Engineer: A single tyrosine on one helix of our target, a bacterial four-helix bundle protein, sits at the centre of a nanobody's footprint.

The target sequence is MDLVEMVYRLTEELPASERWGLTSQMRKAAVSVPSNIAEGYGRKATGEYRHHLSIGRASLLELETQVILSQRLGYFRQGEVDAVLNQVQDISKMLSSLVSKLR

The starting nanobody is QVQLQESGGGLVQPGGSLRLSCAASGDVSSIDAVGWYRQSPGKQRELVATIFINGFTIHVYSVKGRFTISRENAKNAWYLQMNSLKPEDTGVYYCHARLDGGSQSWGQGTQVTVSS

Structure prediction before any mutation:
Amino acid sequence: MDLVEMVYRLTEELPASERWGLTSQMRKAAVSVPSNIAEGYGRKATGEYRHHLSIGRASLLELETQVILSQRLGYFRQGEVDAVLNQVQDISKMLSSLVSKLR
Amino acid sequence: QVQLQESGGGLVQPGGSLRLSCAASGDVSSIDAVGWYRQSPGKQRELVATIFINGFTIHVYSVKGRFTISRENAKNAWYLQMNSLKPEDTGVYYCHARLDGGSQSWGQGTQVTVSS
């Protein structure tokens, strides 16, 4: 299951009062990751490519923070959060490797 | 220089499957990432999927779950498996590569037609 699908399912457990807060923000951050990677791949200039990959990585770290905060607020079960955080960490390592090659 | 040659396009009914192949020759060790683009009639070429040298993949949302990009390590070949094809998937599919140092290479394209 990919990260975006995992986040959409996870945020279904958030209360309705978070619909326009954490739910919206987490889903936007999750979608931003693949969108920026795809946009960067299509750029001709290497600096623009690296910039978009870096934005994708930043969105991933934003999502990580939001997942951790939501867990601390008591919204999520441990097992569901662990799967999402593992996926975030794996993608972050892959993006960091790609960005570091593009000086 | 890297040369890319696509194959595997054709005519298929909605709901059908095709597997596109992209074979690379020349300085293939310089390839950092491979992507598939498609160009529908009257539209600009758009990215469909990418696979990076470290194995990371991205698929655009309109094909997520239906298309899978992959690499054949022993053959310097890349594939796009296309399942559950729809008429809107019709277009010319191009293999594209990004090389170390920032240059890019394009294949000639292969036609995919999904007839309703």

How does the nanobody hold it?

Analyst: Numbering sequentially along each chain, that is the target's Tyr41, surrounded by the nanobody's Ala33, Gly35, Tyr37, Leu47, Thr50, His96 and Arg98. All structures and outcomes here are computed, not measured. Each round mutates the reference, the best design so far.

Engineer: Arg98 in CDR3 hydrogen-bonds to the target backbone at Tyr41 and Arg43 and lies against Tyr41 and Tyr49. Does binding rise after Arg98Ile?

Analyst: No, predicted binding falls sharply, and no reliable pose emerges. Isoleucine probably lacks both the reach and the hydrogen-bond donor needed here.

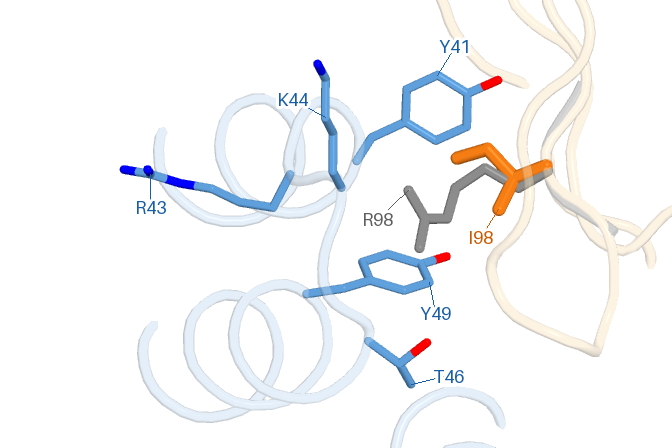
Arg98Ile, overlaid on the earlier pose near target Tyr41, Arg43 and Tyr49, with the old side chain gray, the new orange and the target blue. In every panel, a dashed line is a polar contact in that particular model; a bond that most other predictions lack is treated as absent in the text.

Engineer: Phe52 in CDR2 rests on target Ile37, Tyr49 and Leu98. Does Phe52Val make a better or worse binder?

Analyst: A far worse one, by prediction, with no dependable placement. Valine is likely too small to span that hydrophobic patch.

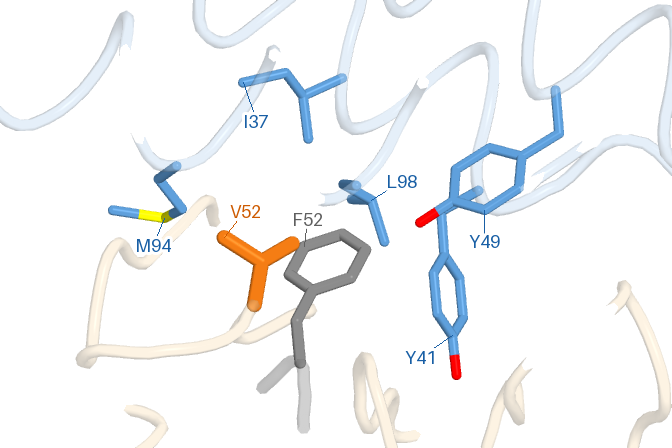
Phe52Val beside target Ile37, Tyr49 and Leu98.

Engineer: Does Arg98Lys, replacing that backbone-bonding arginine, favour binding or disfavour it?

Analyst: The prediction favours it, and this becomes the reference. Lysine keeps the same bonds and packing. The nanobody's Asp32 gains target Leu98 and a salt bridge to Lys101, Phe52 trades Tyr49 for Met94, and Asn54 loses its Met94 bond and Leu98 contact. The slimmer side chain may let the loops settle differently.

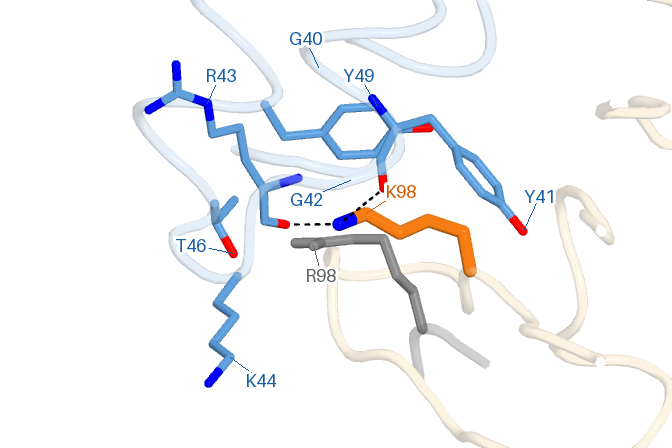
Arg98Lys among target Tyr41, Arg43 and Tyr49.

Engineer: Gly102 in CDR3 only grazes target Lys44, Thr46, Tyr49 and Leu102. Would Gly102Glu be a gain or a loss?

Analyst: A large predicted loss, although glutamate contacts and hydrogen-bonds to Thr46. That bond cannot explain the drop; perhaps the loop needs glycine's flexibility.

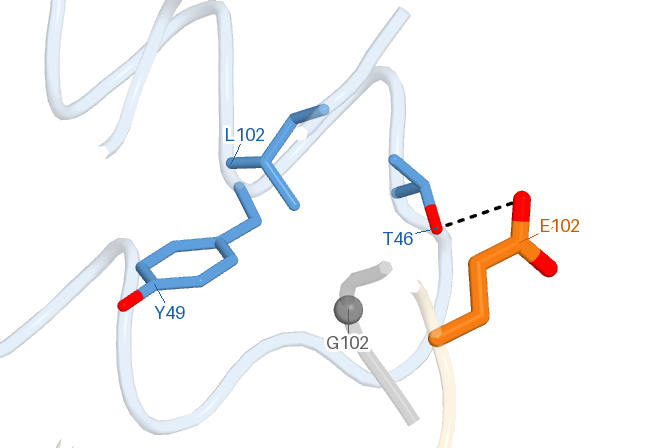
Gly102Glu near target Thr46, Tyr49 and Leu102.

Engineer: The nanobody's Gly101 hydrogen-bonds through its backbone to target Thr46. Is Gly101Trp deleterious?

Analyst: Yes, severely so in the prediction, which yields no credible complex. The bulky indole probably cannot be accommodated in this loop.

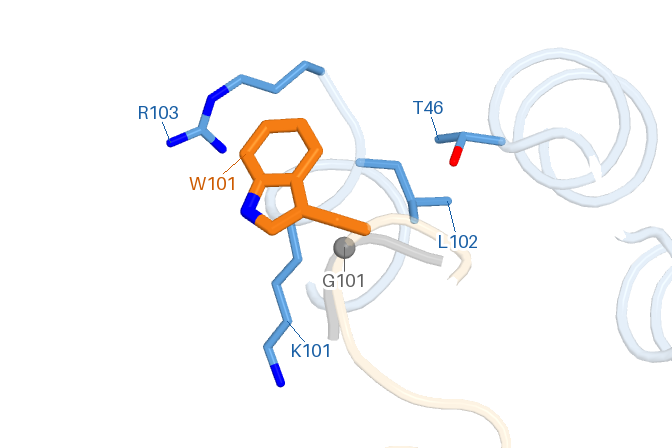
Gly101Trp, overlaid on the earlier pose near target Thr46, Lys101 and Leu102.

Engineer: Asp32 in CDR1 touches target Leu98 and pairs with Lys101. What does Asp32Tyr do to the interaction?

Analyst: It greatly loosens the modelled interaction, leaving the pose uncertain. A large ring may crowd a spot that suits a short polar group.

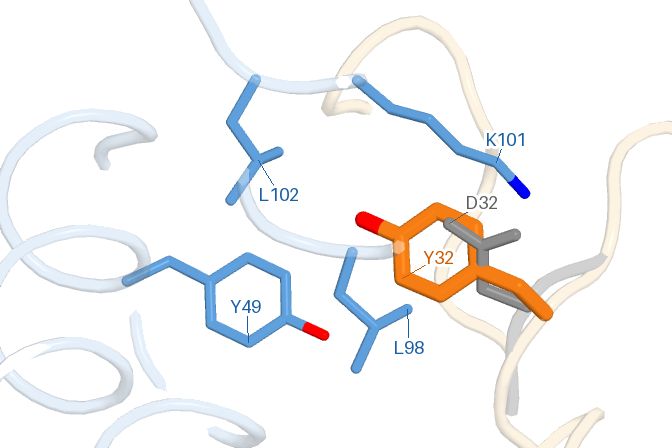
Asp32Tyr, overlaid on the earlier pose near target Leu98 and Lys101.

Engineer: Does binding rise after Asp32Gly, at the same position?

Analyst: No, computed binding falls steeply, again without a trustworthy pose. Glycine offers nothing to target Leu98 or Lys101, so bulk is apparently not the only concern.

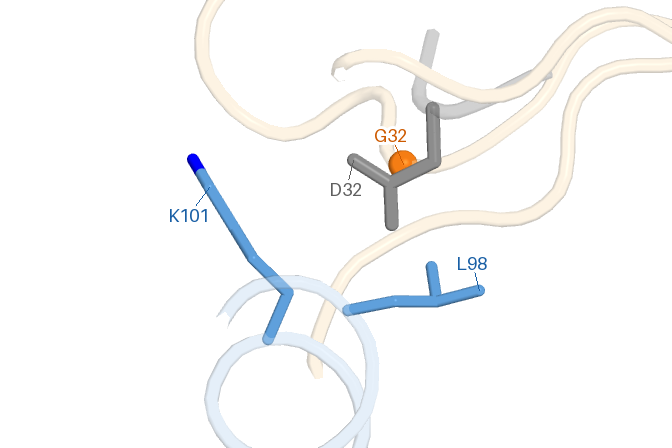
Asp32Gly facing target Leu98 and Lys101.

Engineer: Does swapping that aspartate for its amide, Asp32Asn, make a better or worse binder?

Analyst: Neither; it is predicted to stay comparable, and Asp32 remains. Asparagine touches target Leu98 and hydrogen-bonds to Lys101. The nanobody's Gly101 gains a backbone bond to that lysine, while its Lys64 loses a salt bridge to Glu5. Size and polarity seem to matter more than charge.

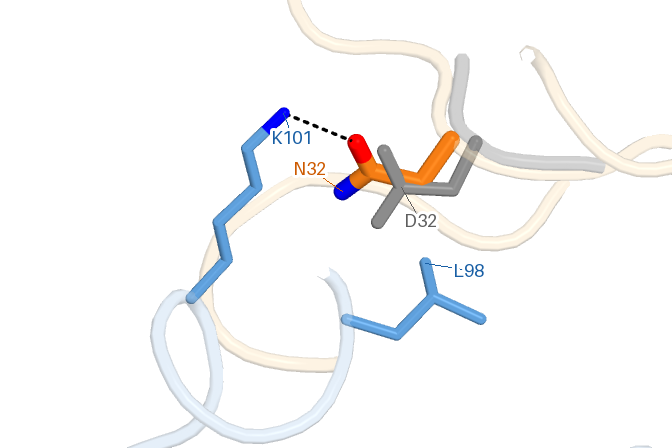
Asp32Asn facing target Leu98 and Lys101.

Engineer: Gly35 in CDR1 makes a backbone hydrogen bond to target Tyr41. Does Gly35Asp favour binding?

Analyst: It strongly disfavours predicted binding, and no convincing pose forms. Aspartate probably puts a charge in space the tyrosine needs.

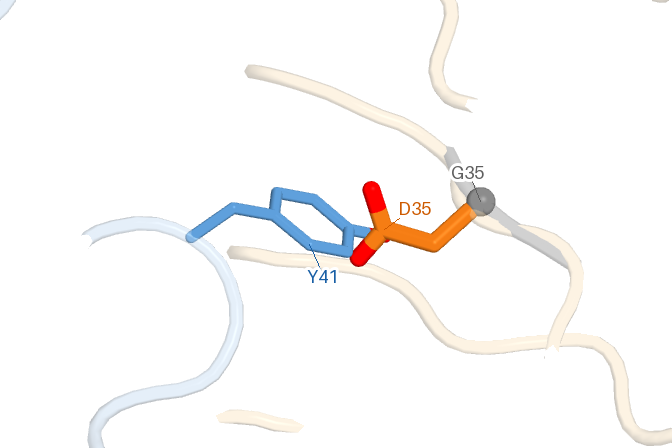
Gly35Asp, overlaid on the earlier pose beside target Tyr41.

Engineer: His96 in CDR3 lies against target Tyr41 and bonds to it through both backbone and side chain. Is His96Leu a gain or a loss?

Analyst: Neither, in the model, so His96 stays. Leucine keeps the packing and backbone bond, suggesting the side-chain bond is dispensable.

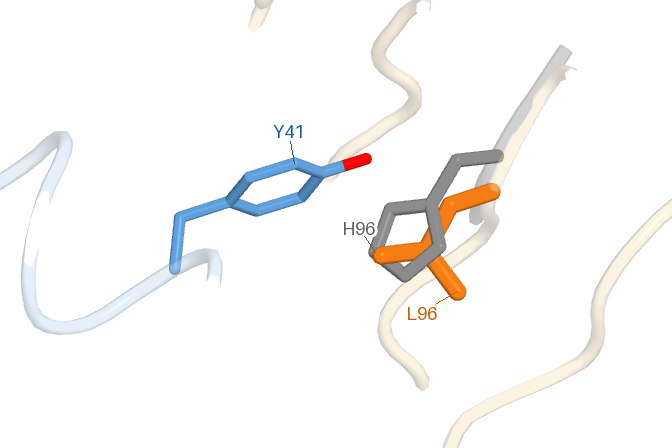
His96Leu against target Tyr41.

Engineer: Is His96Ile, at that same tyrosine contact, deleterious?

Analyst: Yes, predicted binding drops heavily and the placement becomes unreliable. Since leucine is tolerated, shape is the likely cause: isoleucine branches right beside the backbone that bonds to Tyr41.

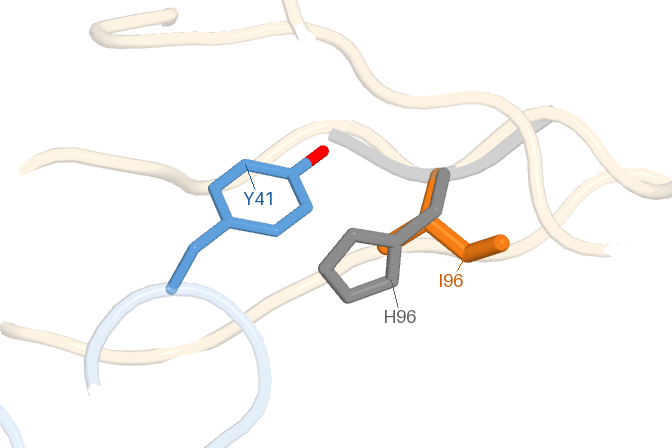
His96Ile, overlaid on the earlier pose beside target Tyr41.

Engineer: Back at Gly101 and its backbone bond to target Thr46, what does Gly101Ser do?

Analyst: It tightens the predicted interaction and joins the reference. Serine only brushes target Thr46 and Leu102 in this model, so contacts don't explain the gain. A small side chain might steady the loop without tryptophan's crowding.

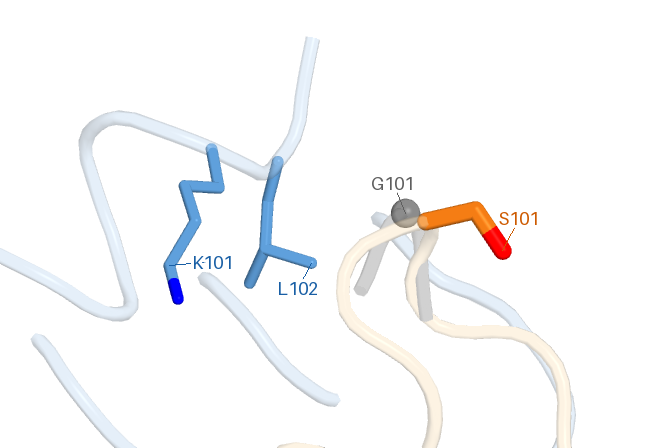
Gly101Ser near target Lys101 and Leu102.

Engineer: Phe56 in CDR2 covers target Ile37, Ile91 and Met94. Does binding rise after Phe56Tyr?

Analyst: Yes, predicted binding rises, and Tyr56 is carried forward. The ring covers the same residues, with no new hydrogen bond to explain the improvement. Its hydroxyl may suit a partly exposed position.

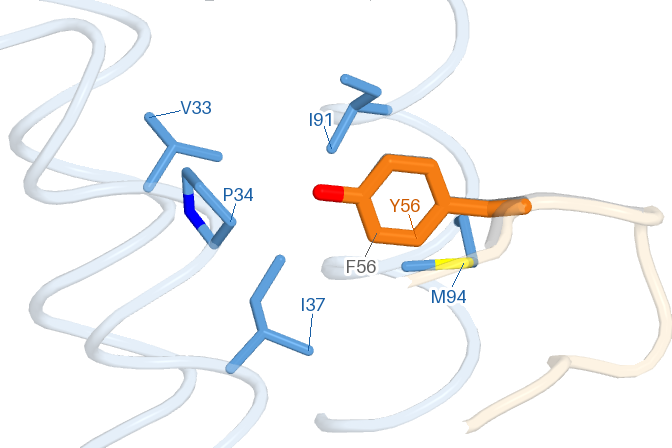
Phe56Tyr against target Ile37, Ile91 and Met94.

Engineer: Leu99 in CDR3 has no consistent target contact. Is Leu99Thr a better or worse binder?

Analyst: Neither; it computes as comparable, and Leu99 stays. Threonine just skims target Leu102, and the nanobody's Lys98 loses its bond to Tyr41's backbone. Side chain 99 seems to contribute little.

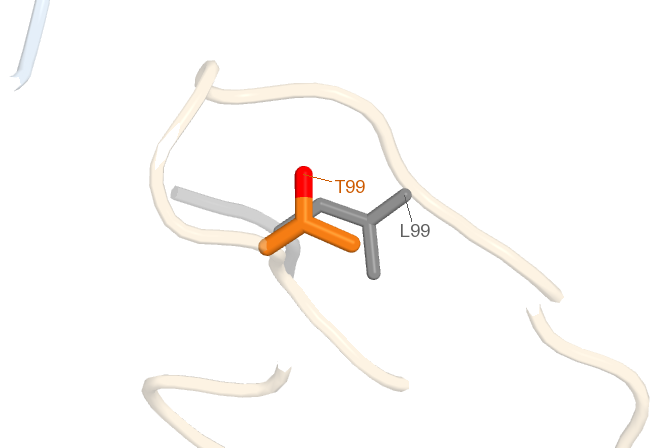
Leu99Thr, with no target residue close enough to draw.

Engineer: In the current reference model, Ser101 does show a backbone bond to target Thr46. Does Ser101Asp favour binding or disfavour it?

Analyst: Neither, the prediction suggests, so serine stays. Aspartate lightly touches target Thr46, Lys101 and Leu102 without forming a salt bridge. A short polar residue may be enough here.

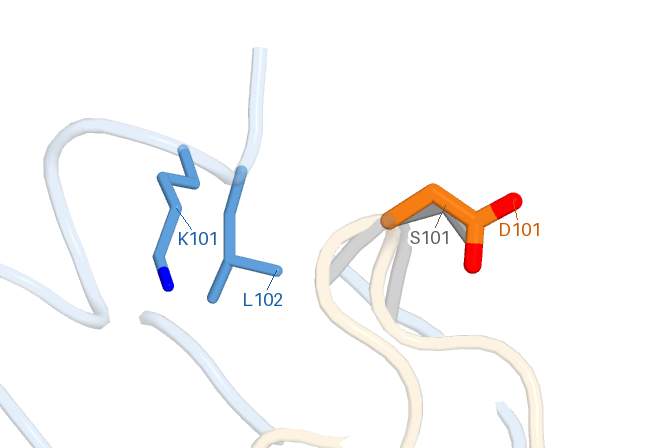
Ser101Asp near target Lys101 and Leu102.

Engineer: Would Gly102Asn, at the glycine grazing target Lys44, Thr46, Tyr49 and Leu102, be a gain or a loss?

Analyst: A predicted loss, though not a drastic one. Asparagine bonds to target Thr46 and Lys44's backbone and meets Tyr49 and Leu102. The nanobody's Gln104 gains a bond to Arg43's backbone, while Lys64 loses its Glu5 salt bridge. As with glutamate, added contacts apparently cannot repay losing glycine's conformational freedom.

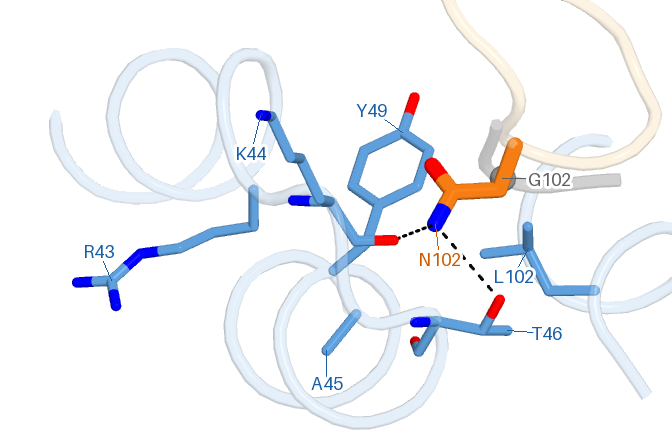
Gly102Asn among target Lys44, Thr46, Tyr49 and Leu102.

Engineer: Thr50 in CDR2 sits against target Tyr41. Is Thr50Lys deleterious?

Analyst: Yes, markedly so by prediction, with no settled pose. A long, charged side chain likely intrudes on the tyrosine's pocket.

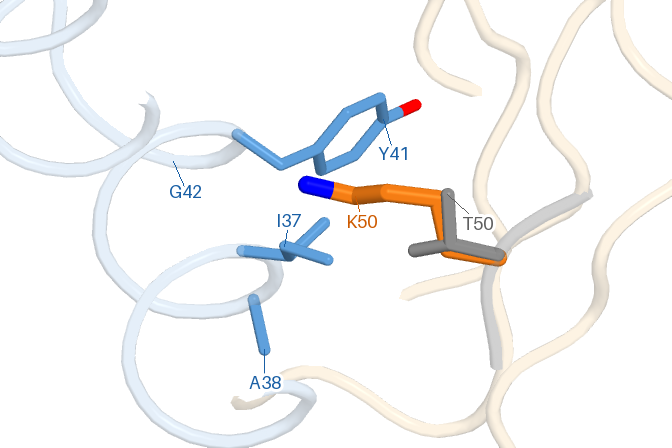
Thr50Lys, overlaid on the earlier pose near target Ile37, Ala38 and Tyr41.

Engineer: Ile58 in CDR2 contacts target Pro34, Ile37 and Ala38. What does Ile58Leu do?

Analyst: It loosens the predicted interaction, so Ile58 stays. Leucine touches the same residues, leaving the cause unclear; isoleucine's branching may fit this helix face more closely.

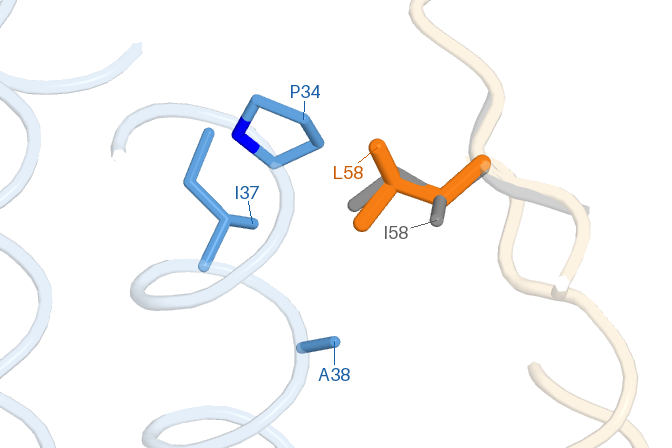
Ile58Leu against target Pro34, Ile37 and Ala38.

Engineer: Which design comes out best?

Analyst: Tyr56, Lys98 and Ser101 together, that is Phe56Tyr+Arg98Lys+Gly101Ser. It is predicted to bind far better than the start, with a confidently modelled interface.

Its sequence is QVQLQESGGGLVQPGGSLRLSCAASGDVSSIDAVGWYRQSPGKQRELVATIFINGYTIHVYSVKGRFTISRENAKNAWYLQMNSLKPEDTGVYYCHAKLDSGSQSWGQGTQVTVSS

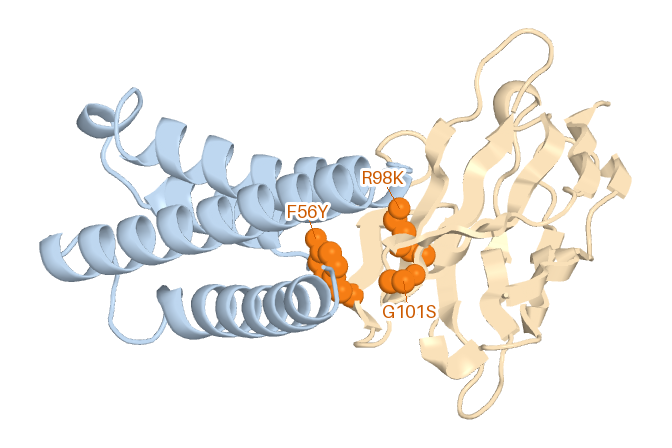
The whole final complex, target pale blue and nanobody pale orange, with side chains that differ from the start as orange spheres.

Engineer: So what does this target want from a binder?

Analyst: The predictions favour a snug pocket for target Tyr41, lined by the nanobody's Gly35, Thr50 and either histidine or leucine at 96. They disfavour larger, charged residues at 35 and 50, and isoleucine at 96. Position 98 needs a long hydrogen-bond donor to reach the target backbone at Tyr41 and Arg43, with lysine ahead of arginine.

Over the target's hydrophobic stretch of Pro34, Ile37, Ile91, Met94 and Leu98, they favour the nanobody's Phe52, Tyr56 and Ile58; shrinking 52 or moving the branch at 58 costs predicted binding. Facing target Lys101, position 32 suits aspartate or asparagine, not tyrosine or glycine. In CDR3, they favour a small polar residue at 101, avoiding bulk, and glycine at 102, even where a replacement adds hydrogen bonds.